# Side-chain substitutions in a minibinder for L-ectoine synthase

The target is bacterial L-ectoine synthase.

Target sequence: MKIIHESDVKEIQVPGRYLRWIADAHILQPQFLTSCVMRILPCETVKPAHAHPQGEELIYVISGEGKVYVDGEVEPLCPGTAVLFQKDSIHMVRNTGSSEMKVICFFAPPASLDTYEYHPEVSFPEGNETSGR

Starting binder sequence: GLSLEEQLAAIEAKIRELGFPTPEEKNEAAEKAKAEGAKGEELLKADVRQLWYIEYKTVVKKLEEAAQ

Predicted starting complex, target first:
């Protein structure tokens, strides 16, 4: 049996968020996917905006409230929301709530930070507001 | 929130925490580690350094724009 609790996974800080790679080349070592758990503090944005040229990413919101950008479109996020980032879609997530946002991410095929394509020039559109912040 | 100068100082501190005195040194170290075939935790450190360096450049650009 391959099992781990997230508390046994080292958390790393990158711009706008914290990541735990719970299933990657070293932990659980899945053949066809990668997974991380992401925490976003209030008023923080996943930075930079990025894309996955090698595959797709599915995210699921465990807790907290926010918004998501995909290729110029913006939608709200709440617990239970799933978003599919198709191959090459430019995306980012922002916590617009007052509590921590927690998200689980799945990548297929396997991914890592070195497989990301970064678009630091992309931001949420001006005047796009969500309640709270 | 932090001013752009405070954000820059915080980013510099994060990069220094990873054992490098400047953001440029961290970017060079990340590229060298990848070229030398580094694996596991050293690759993760290199990738993390690269992300903070991208953010460093973004904040510097905002500071330059604010000064114009």
């Amino acid at each position: 049996m391959k099992i781990i609790h997230e508390s046994d996974v080292k958390e790393i800080q990158v711009p706008g968020r914290y990541l735990r790679w719970i299933a990657d080349a070293h932990i659980l070592q899945p053949q066809f996917l990668t997974s991380c758990v992401m925490r976003i503090l209030p008023c923080e944005t996943v930075k930079p905006a990025h894309a996955h040229p090698q595959g797709e990413e599915l995210i699921y919101v465990i807790s907290g409230e926010g918004k998501v950008y995909v290729d110029g479109e913006v939608e709200p996020l709440c617990p239970g929301t799933a978003v599919l980032f198709q191959k090459d879609s430019i995306h980012m997530v922002r916590n617009t709530g007052s509590s921590e946002m927690k998200v689980i991410c799945f990548f297929a095929p396997p991914a890592s930070l070195d497989t990301y394509e970064y678009h630091p020039e992309v931001s949420f559109p001006e005047g796009n507001e969500t309640s709270g912040r | 929130g932090l001013s752009l100068e405070e954000q820059l100082a915080a980013i510099e501190a994060k990069i220094r925490e990873l054992g490098f005195p400047t953001p440029e040194e961290k970017n060079e170290a990340a590229e060298k580690a990848k070229a030398e075939g580094a694996k596991g935790e050293e690759l993760l450190k290199a990738d993390v350094r690269q992300l903070w360096y991208i953010e460093y450049k973004t904040v510097v650009k905002k500071l330059e724009e604010a000064a114009q």

All structures and outcomes are computed rather than measured, with each effect judged from a predicted interface.

## Round 1: D47E/T58S/A67K

The swaps D47E/T58S/A67K, all on binder helix 3, are predicted to weaken binding, so the starting design remains the baseline. Like the aspartate it replaces, Glu47 lies against target Leu113 and Asp114, keeping two negative charges close together. Binder residue 58 still grazes target Pro120, and residue 67 makes no lasting contact. These similar contacts leave the loss unexplained.

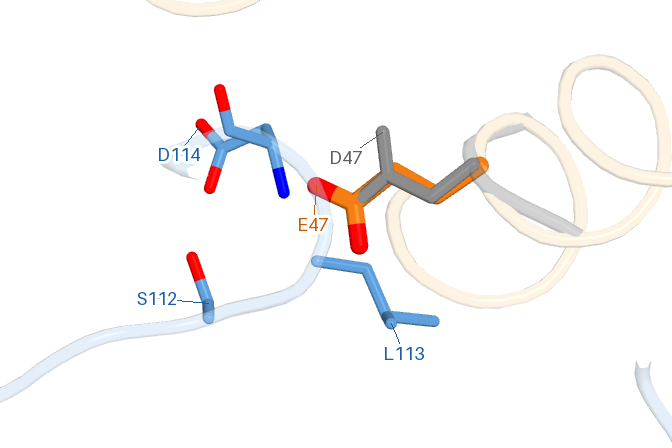
D47E beside target Ser112, Leu113 and Asp114, with the old side chain gray, the new one orange and target residues blue. Throughout, dashed lines are the polar contacts of just the one model drawn; only those that persist from model to model count as bonds in the text.

## Round 2: D47E/T58S/E65K

D47E/T58S/E65K ranks far below the baseline. The binder can no longer be placed reliably on the target. Only the lysine's location differs from round 1: here it reverses the charge of binder Glu65, which has no persistent target contact, so any effect it has may be indirect.

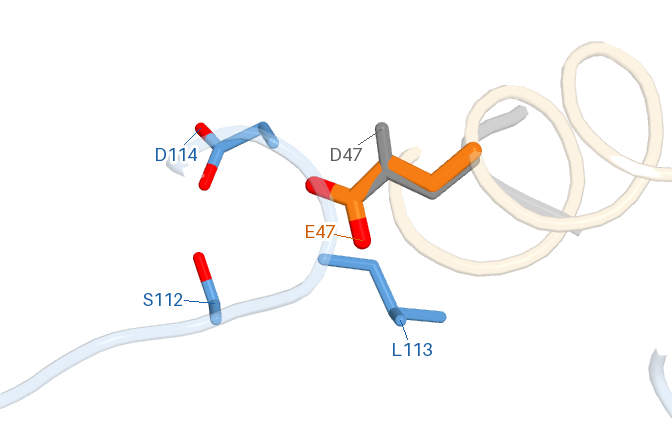
D47E with target Ser112, Leu113 and Asp114.

## Round 3: L43A/L44E/R49A

On helix 3, L43A/L44E/R49A is predicted to strengthen binding and becomes the baseline. Binder Leu44 rests against target Ile12, whereas Glu44 forms a salt bridge with target Lys10. Charge pairing is a plausible source of the gain, although the two alanines, at positions without steady target contact, may also contribute.

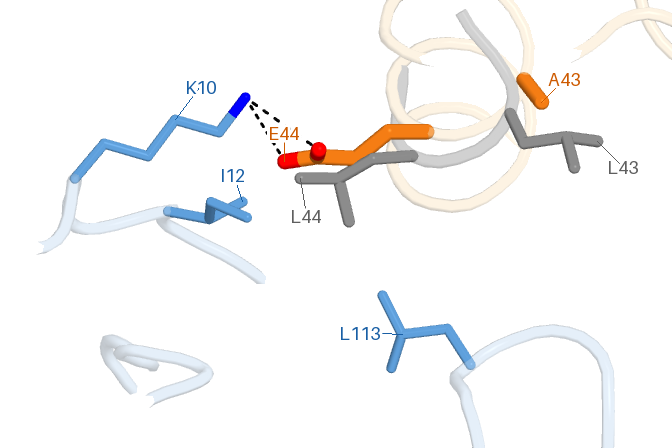
L44E and L43A with target Lys10, Ile12 and Leu113.

## Round 4: D47S/I54V

D47S/I54V is expected to hurt and is not retained. Binder Ser47 removes the negative charge beside target Asp114 but only skims the surface. Binder Ile54 meets target Pro48, Tyr118 and Pro120, while valine, one carbon smaller, loses the tyrosine. Reduced packing may outweigh any relief from repulsion.

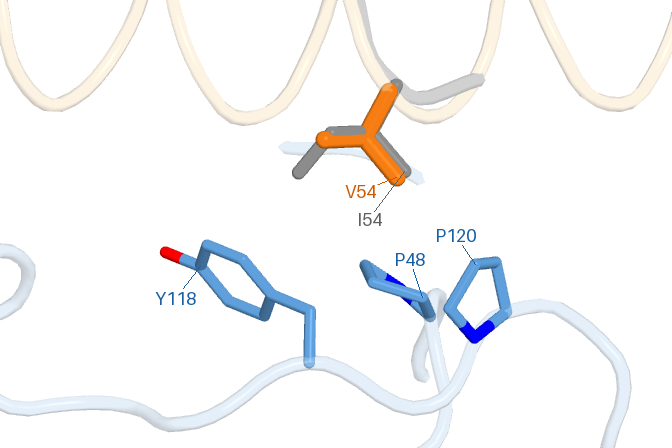
I54V with target Pro48, Tyr118 and Pro120.

## Round 5: K34L/I54E

Predicted binding weakens sharply with K34L/I54E. Binder residue 54 loses its contacts with target Pro48, Tyr118 and Pro120, probably because these largely nonpolar rings cannot replace the water around a carboxylate. On helix 2, Leu34 gives up a faint contact with target Asp114. Binder Glu44 also loses its salt bridge, although binder Lys14 settles against target Gln13.

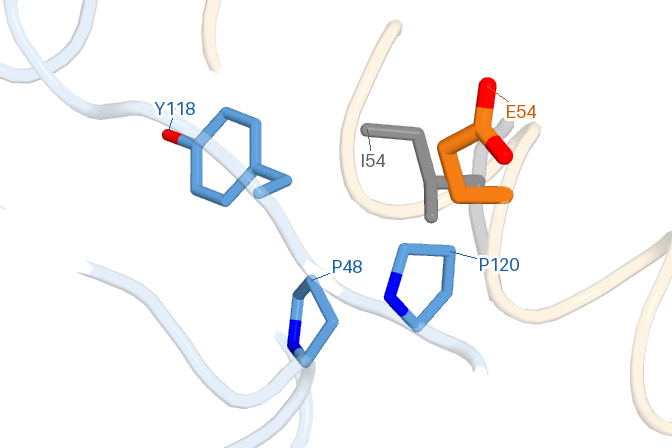
I54E with target Pro48, Tyr118 and Pro120.

## Round 6: L51V/V59E

The L51V/V59E variant ranks lower than the baseline. Leu51, midway along binder helix 3, spans target Val14, Pro15, Leu113 and Tyr118. Valine reaches only Pro15 and Tyr118, suggesting that it underfills this hydrophobic site. Binder residue 59 stays out of steady contact, and closer packing of binder Thr58 against target Pro120 does not compensate.

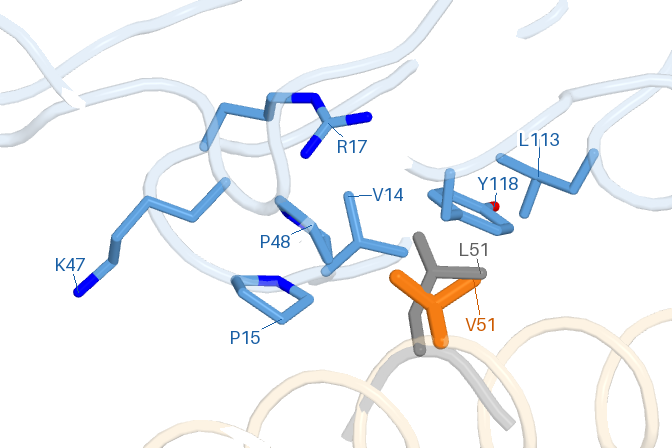
L51V with target residues including Val14, Pro15, Leu113 and Tyr118.

## Round 7: K14Q/E55M

K14Q/E55M is expected to hurt greatly, and no dependable bound arrangement emerges. In the baseline, Lys14 on binder helix 1 hydrogen-bonds to target Gln13, while Glu55 on helix 3 lies against target Pro15 and forms a salt bridge with target Lys47. Methionine could pack there but cannot pair charges. Either swap, or both, may be responsible.

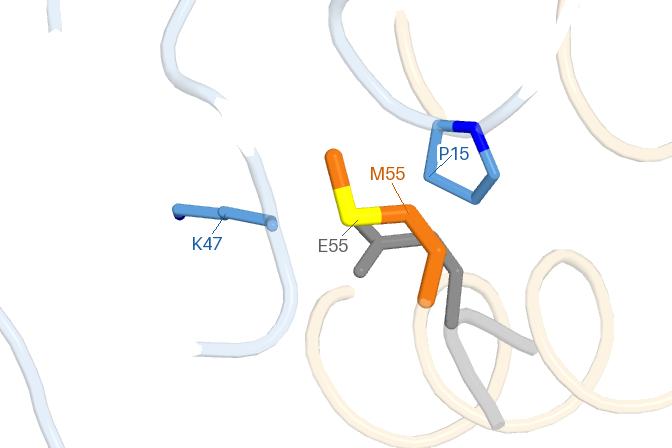
E55M with target Pro15 and Lys47.

## Round 8: V48T/L51N/I54V

With V48T/L51N/I54V, the design ranks much lower, and its position on the target becomes uncertain. Binder Val48 ordinarily covers target Val14 and forms a nonpolar stripe with Leu51 and Ile54 along helix 3. Adding two polar groups while shortening the third side chain probably makes this face less favorable to bury.

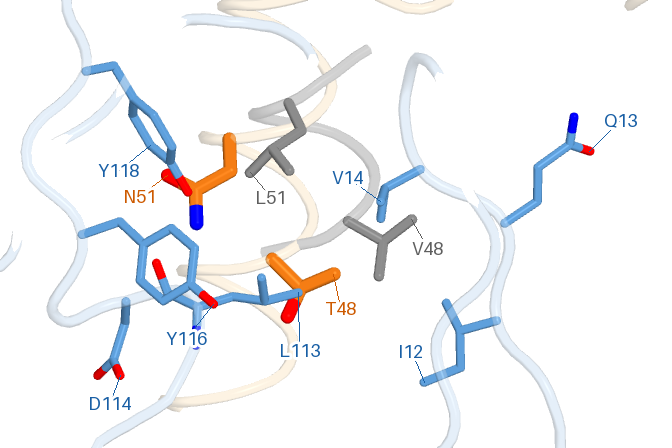
L51N and V48T, overlaid on the baseline pose, with target residues including Val14, Leu113 and Tyr118.

## Round 9: D47I/L51R/E55D

D47I/L51R/E55D is predicted to weaken binding severely, leaving no trustworthy complex to inspect. Binder Ile47 removes a charge near target Asp114, but Arg51 would bring one into a hydrophobic site, and the shorter Asp55 might struggle to reach target Lys47. Their separate costs are unknown.

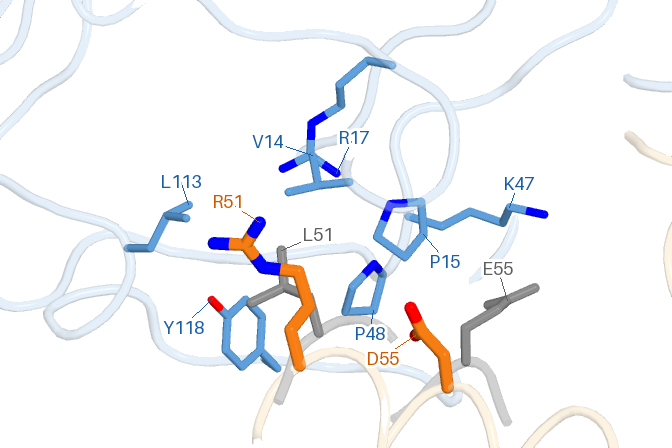
L51R and E55D, overlaid on the baseline pose, with target residues including Val14, Pro15, Lys47 and Tyr118.

## Round 10: A13E/K26M/T58S

A13E/K26M/T58S is expected to help, and all three swaps enter the baseline. Binder positions 13 and 26, on helices 1 and 2, have no lasting target contact before or after, and Ser58 brushes target Pro120 as threonine does. Binder Lys14 gains packing against target Gln13, perhaps influenced by its new neighbor, but no single swap can be credited.

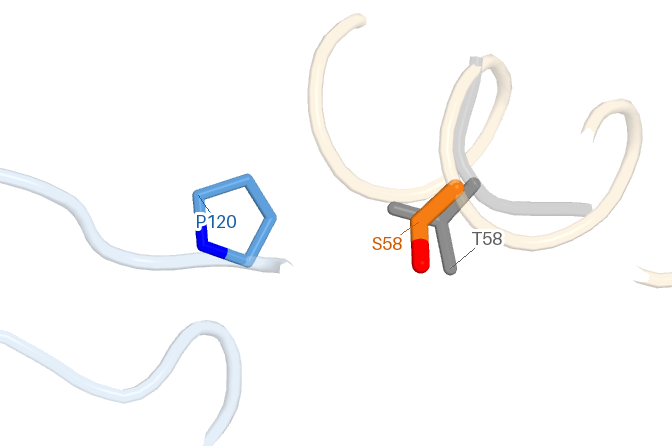
T58S with target Pro120.

## Round 11: D47K/I54Y

A large drop in rank follows D47K/I54Y. Binder Lys47 stays against target Leu113 and Asp114, removing the like-charge pairing without forming a salt bridge. Binder Tyr54 keeps target Pro48 and Tyr118 but loses Pro120. The aromatic ring may fit less well than isoleucine, though the lysine could share the blame.

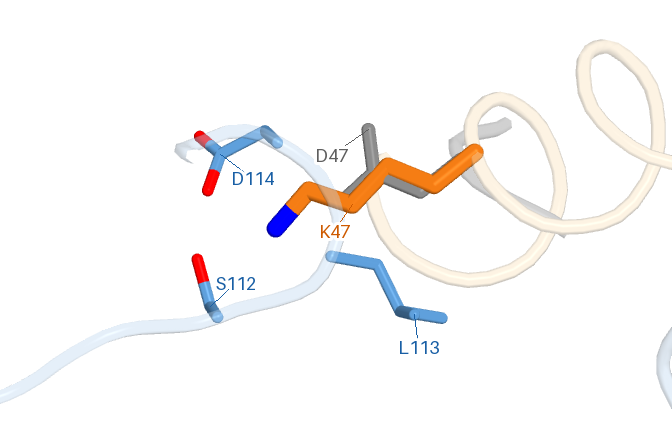
D47K with target Ser112, Leu113 and Asp114.

## Round 12: L51F/S58D

L51F/S58D is predicted to weaken binding. Binder Phe51 retains all of leucine's target partners, which in this baseline include Pro48, and adds Tyr116. Binder Asp58 remains at the edge of target Pro120. The contacts do not explain the decline; crowding by the ring and the added charge are both possibilities.

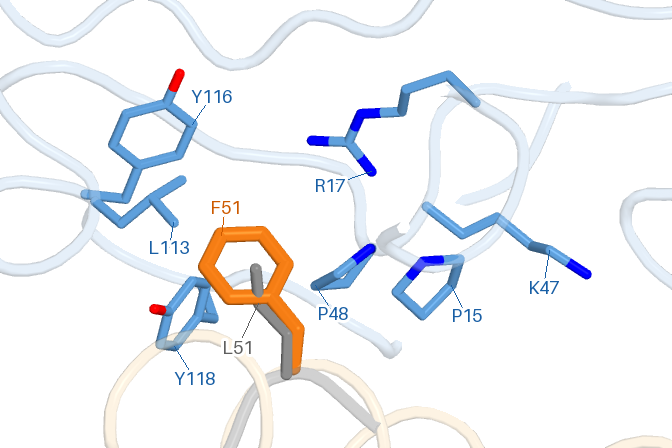
L51F with target residues including Pro15, Pro48, Leu113, Tyr116 and Tyr118.

## Round 13: L51H/W52R/E55D

The combination L51H/W52R/E55D ranks far lower and yields no reliable placement. Baseline Trp52 lies along target Gln13, Val14 and Pro15 and hydrogen-bonds to the Gln13 backbone. Arginine can donate hydrogen bonds but lacks the broad nonpolar ring. With binder residue 51 made polar and residue 55 shortened, several adjacent interactions probably suffer together.

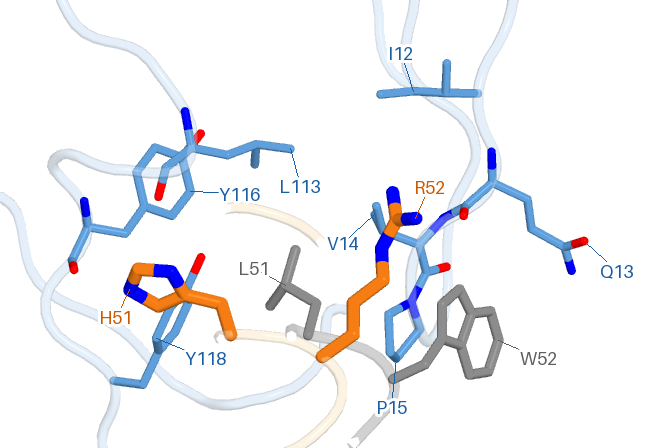
W52R and L51H, overlaid on the baseline pose, with target residues including Gln13, Val14, Pro15 and Tyr118.

## Round 14: S58T/K62A

S58T/K62A ranks higher and is carried forward as the baseline. The restored binder Thr58 lightly touches target Arg133 as well as Pro120, while position 62, a helical turn further on, has no steady partner in either form. Binder Glu55 now pairs with target Arg133 in addition to Lys47. Removing the binder's Lys62 might ease the arginine's approach, but the swaps are not tested separately.

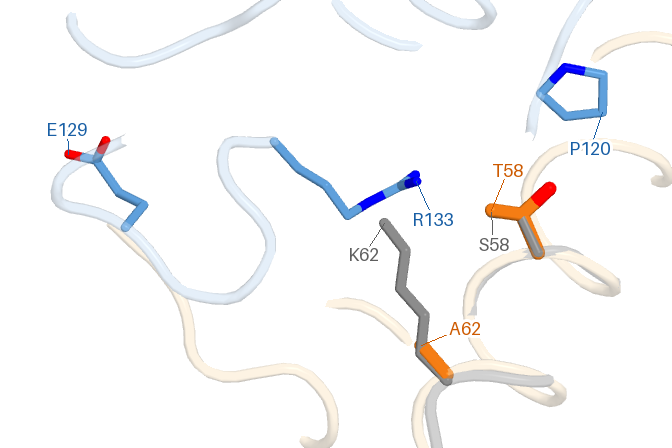
S58T and K62A with target Pro120, Glu129 and Arg133.

## Round 15: L51A/E55Q

L51A/E55Q is expected to hurt substantially. Of leucine's target partners, binder Ala51 retains only Val14. Binder Gln55 still lies against target Pro15 and Lys47, but its neutral amide loses the salt bridges to Lys47 and Arg133. Both deficits plausibly matter, and tighter contact between binder Thr58 and target Pro120 does not offset them.

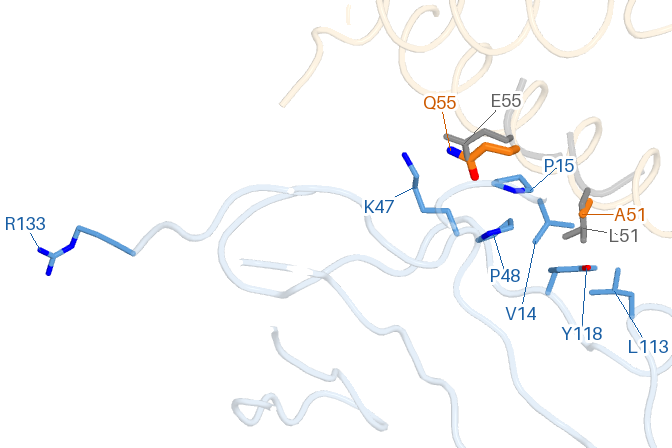
L51A and E55Q with target residues including Val14, Pro15, Lys47 and Arg133.

## Round 16: P21E/N27Y/D47E

P21E/N27Y/D47E leaves predicted binding essentially unchanged, and the baseline stands. Binder positions 21, in a loop, and 27, on helix 2, do not engage the target. Binder Glu47 keeps its packing against target Leu113 and Asp114. Its charge is no longer close to that of Asp114, yet no net benefit appears.

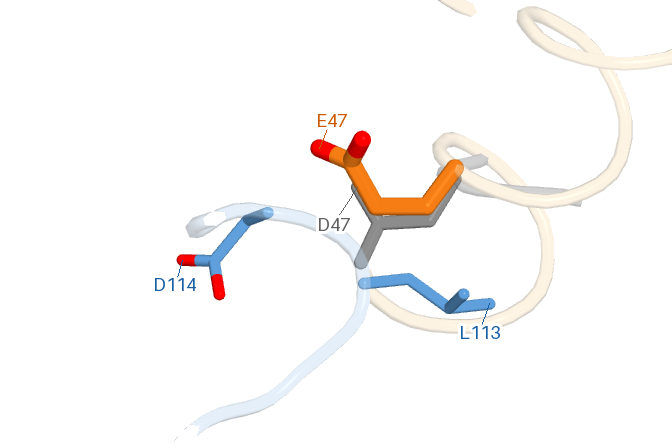
D47E with target Leu113 and Asp114.

## Round 17: E41N/L51H

Much weaker binding is predicted for E41N/L51H. On binder helix 3, Asn41 turns a marginal contact with target Lys10 into a hydrogen bond, and His51 hydrogen-bonds to target Tyr118 and the Leu113 backbone. However, residue 51 loses target Pro15 and Pro48, and binder Ile54 loses target Pro120. The new polar bonds seem a poor exchange for nonpolar packing.

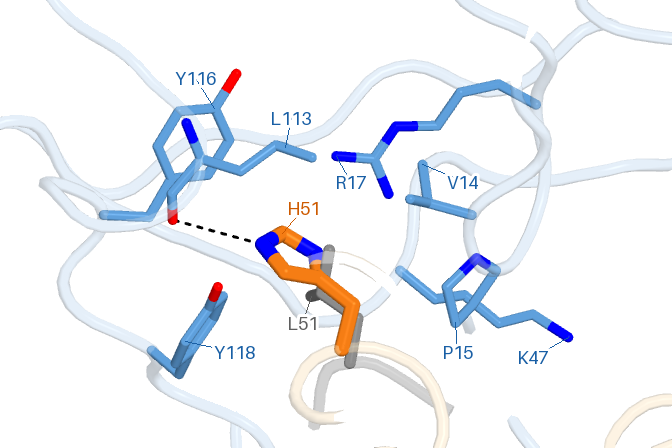
L51H with target residues including Val14, Pro15, Leu113, Tyr116 and Tyr118.

## Round 18: D47E/T58S/A67K

D47E/T58S/A67K ranks about level with the baseline and is not adopted. Binder Glu47 meets target Leu113 and Asp114 without the close like charge, Ser58 grazes only target Arg133, and Lys67 finds no stable partner. The same swaps rank lower in round 1, suggesting that their effect depends on the surrounding sequence.

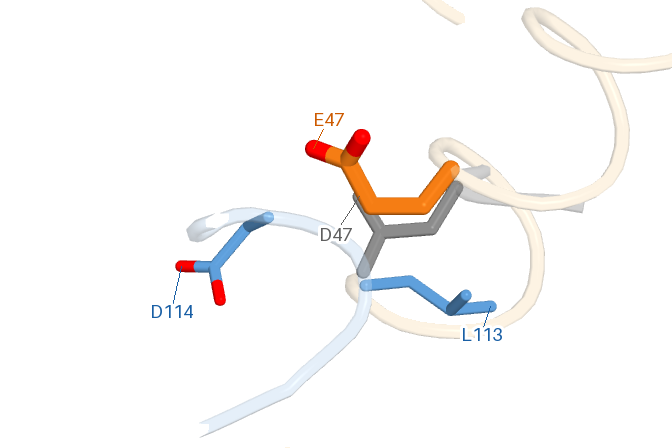
D47E with target Leu113 and Asp114.

## Round 19: D47E/T58S

D47E/T58S is expected neither to help nor to hurt, so the baseline is kept. Binder Ser58 gains a hydrogen bond to target Arg133, while Glu47 retains both its packing and the like charge near target Asp114. Comparison with round 18 suggests that A67K matters little in this background.

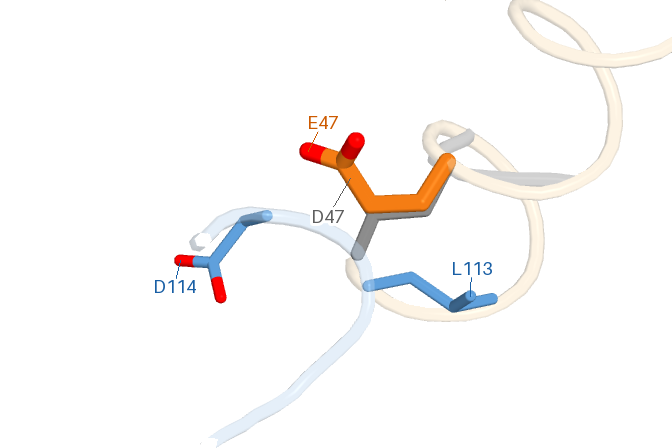
D47E with target Leu113 and Asp114.

## The resulting design and what the target favors

The best design comes from round 14 and ranks far above the start. It carries A13E/K26M/L43A/L44E/R49A/K62A, and its interface is predicted with confidence.

Final binder sequence: GLSLEEQLAAIEEKIRELGFPTPEEMNEAAEKAKAEGAKGEEAEKADVAQLWYIEYKTVVKALEEAAQ

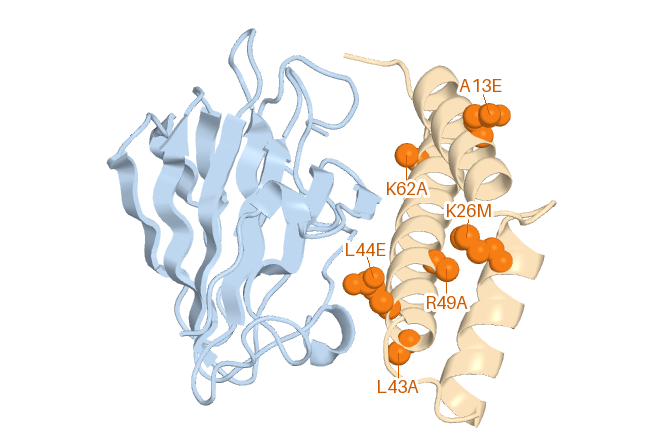
The final complex, with the target pale blue, the binder pale orange and side chains that differ from the start as orange spheres.

The predictions favor a closely fitted hydrophobic face on binder helix 3. Val48 covers target Val14, Leu51 fills the site between target Val14, Pro15, Pro48, Leu113 and Tyr118, and Ile54 meets target Pro48, Tyr118 and Pro120. Trp52 adds an aromatic surface and a hydrogen bond to the target's Gln13 backbone.

Around this core, they favor complementary polar residues: binder Glu44 for target Lys10, binder Glu55 for target Lys47 and Arg133, and binder Lys14 for target Gln13. In the final background, binder position 47 accepts aspartate or glutamate, and position 58 threonine or serine. Every improvement includes swaps without direct target contact, so such positions also deserve attention.

The predictions argue against shrinking, enlarging or adding polarity to binder Leu51 and Ile54, and against shortening or neutralizing Glu55. Every variant altering one of these residues ranks lower, even when it gains contacts or hydrogen bonds, although each also carries other swaps.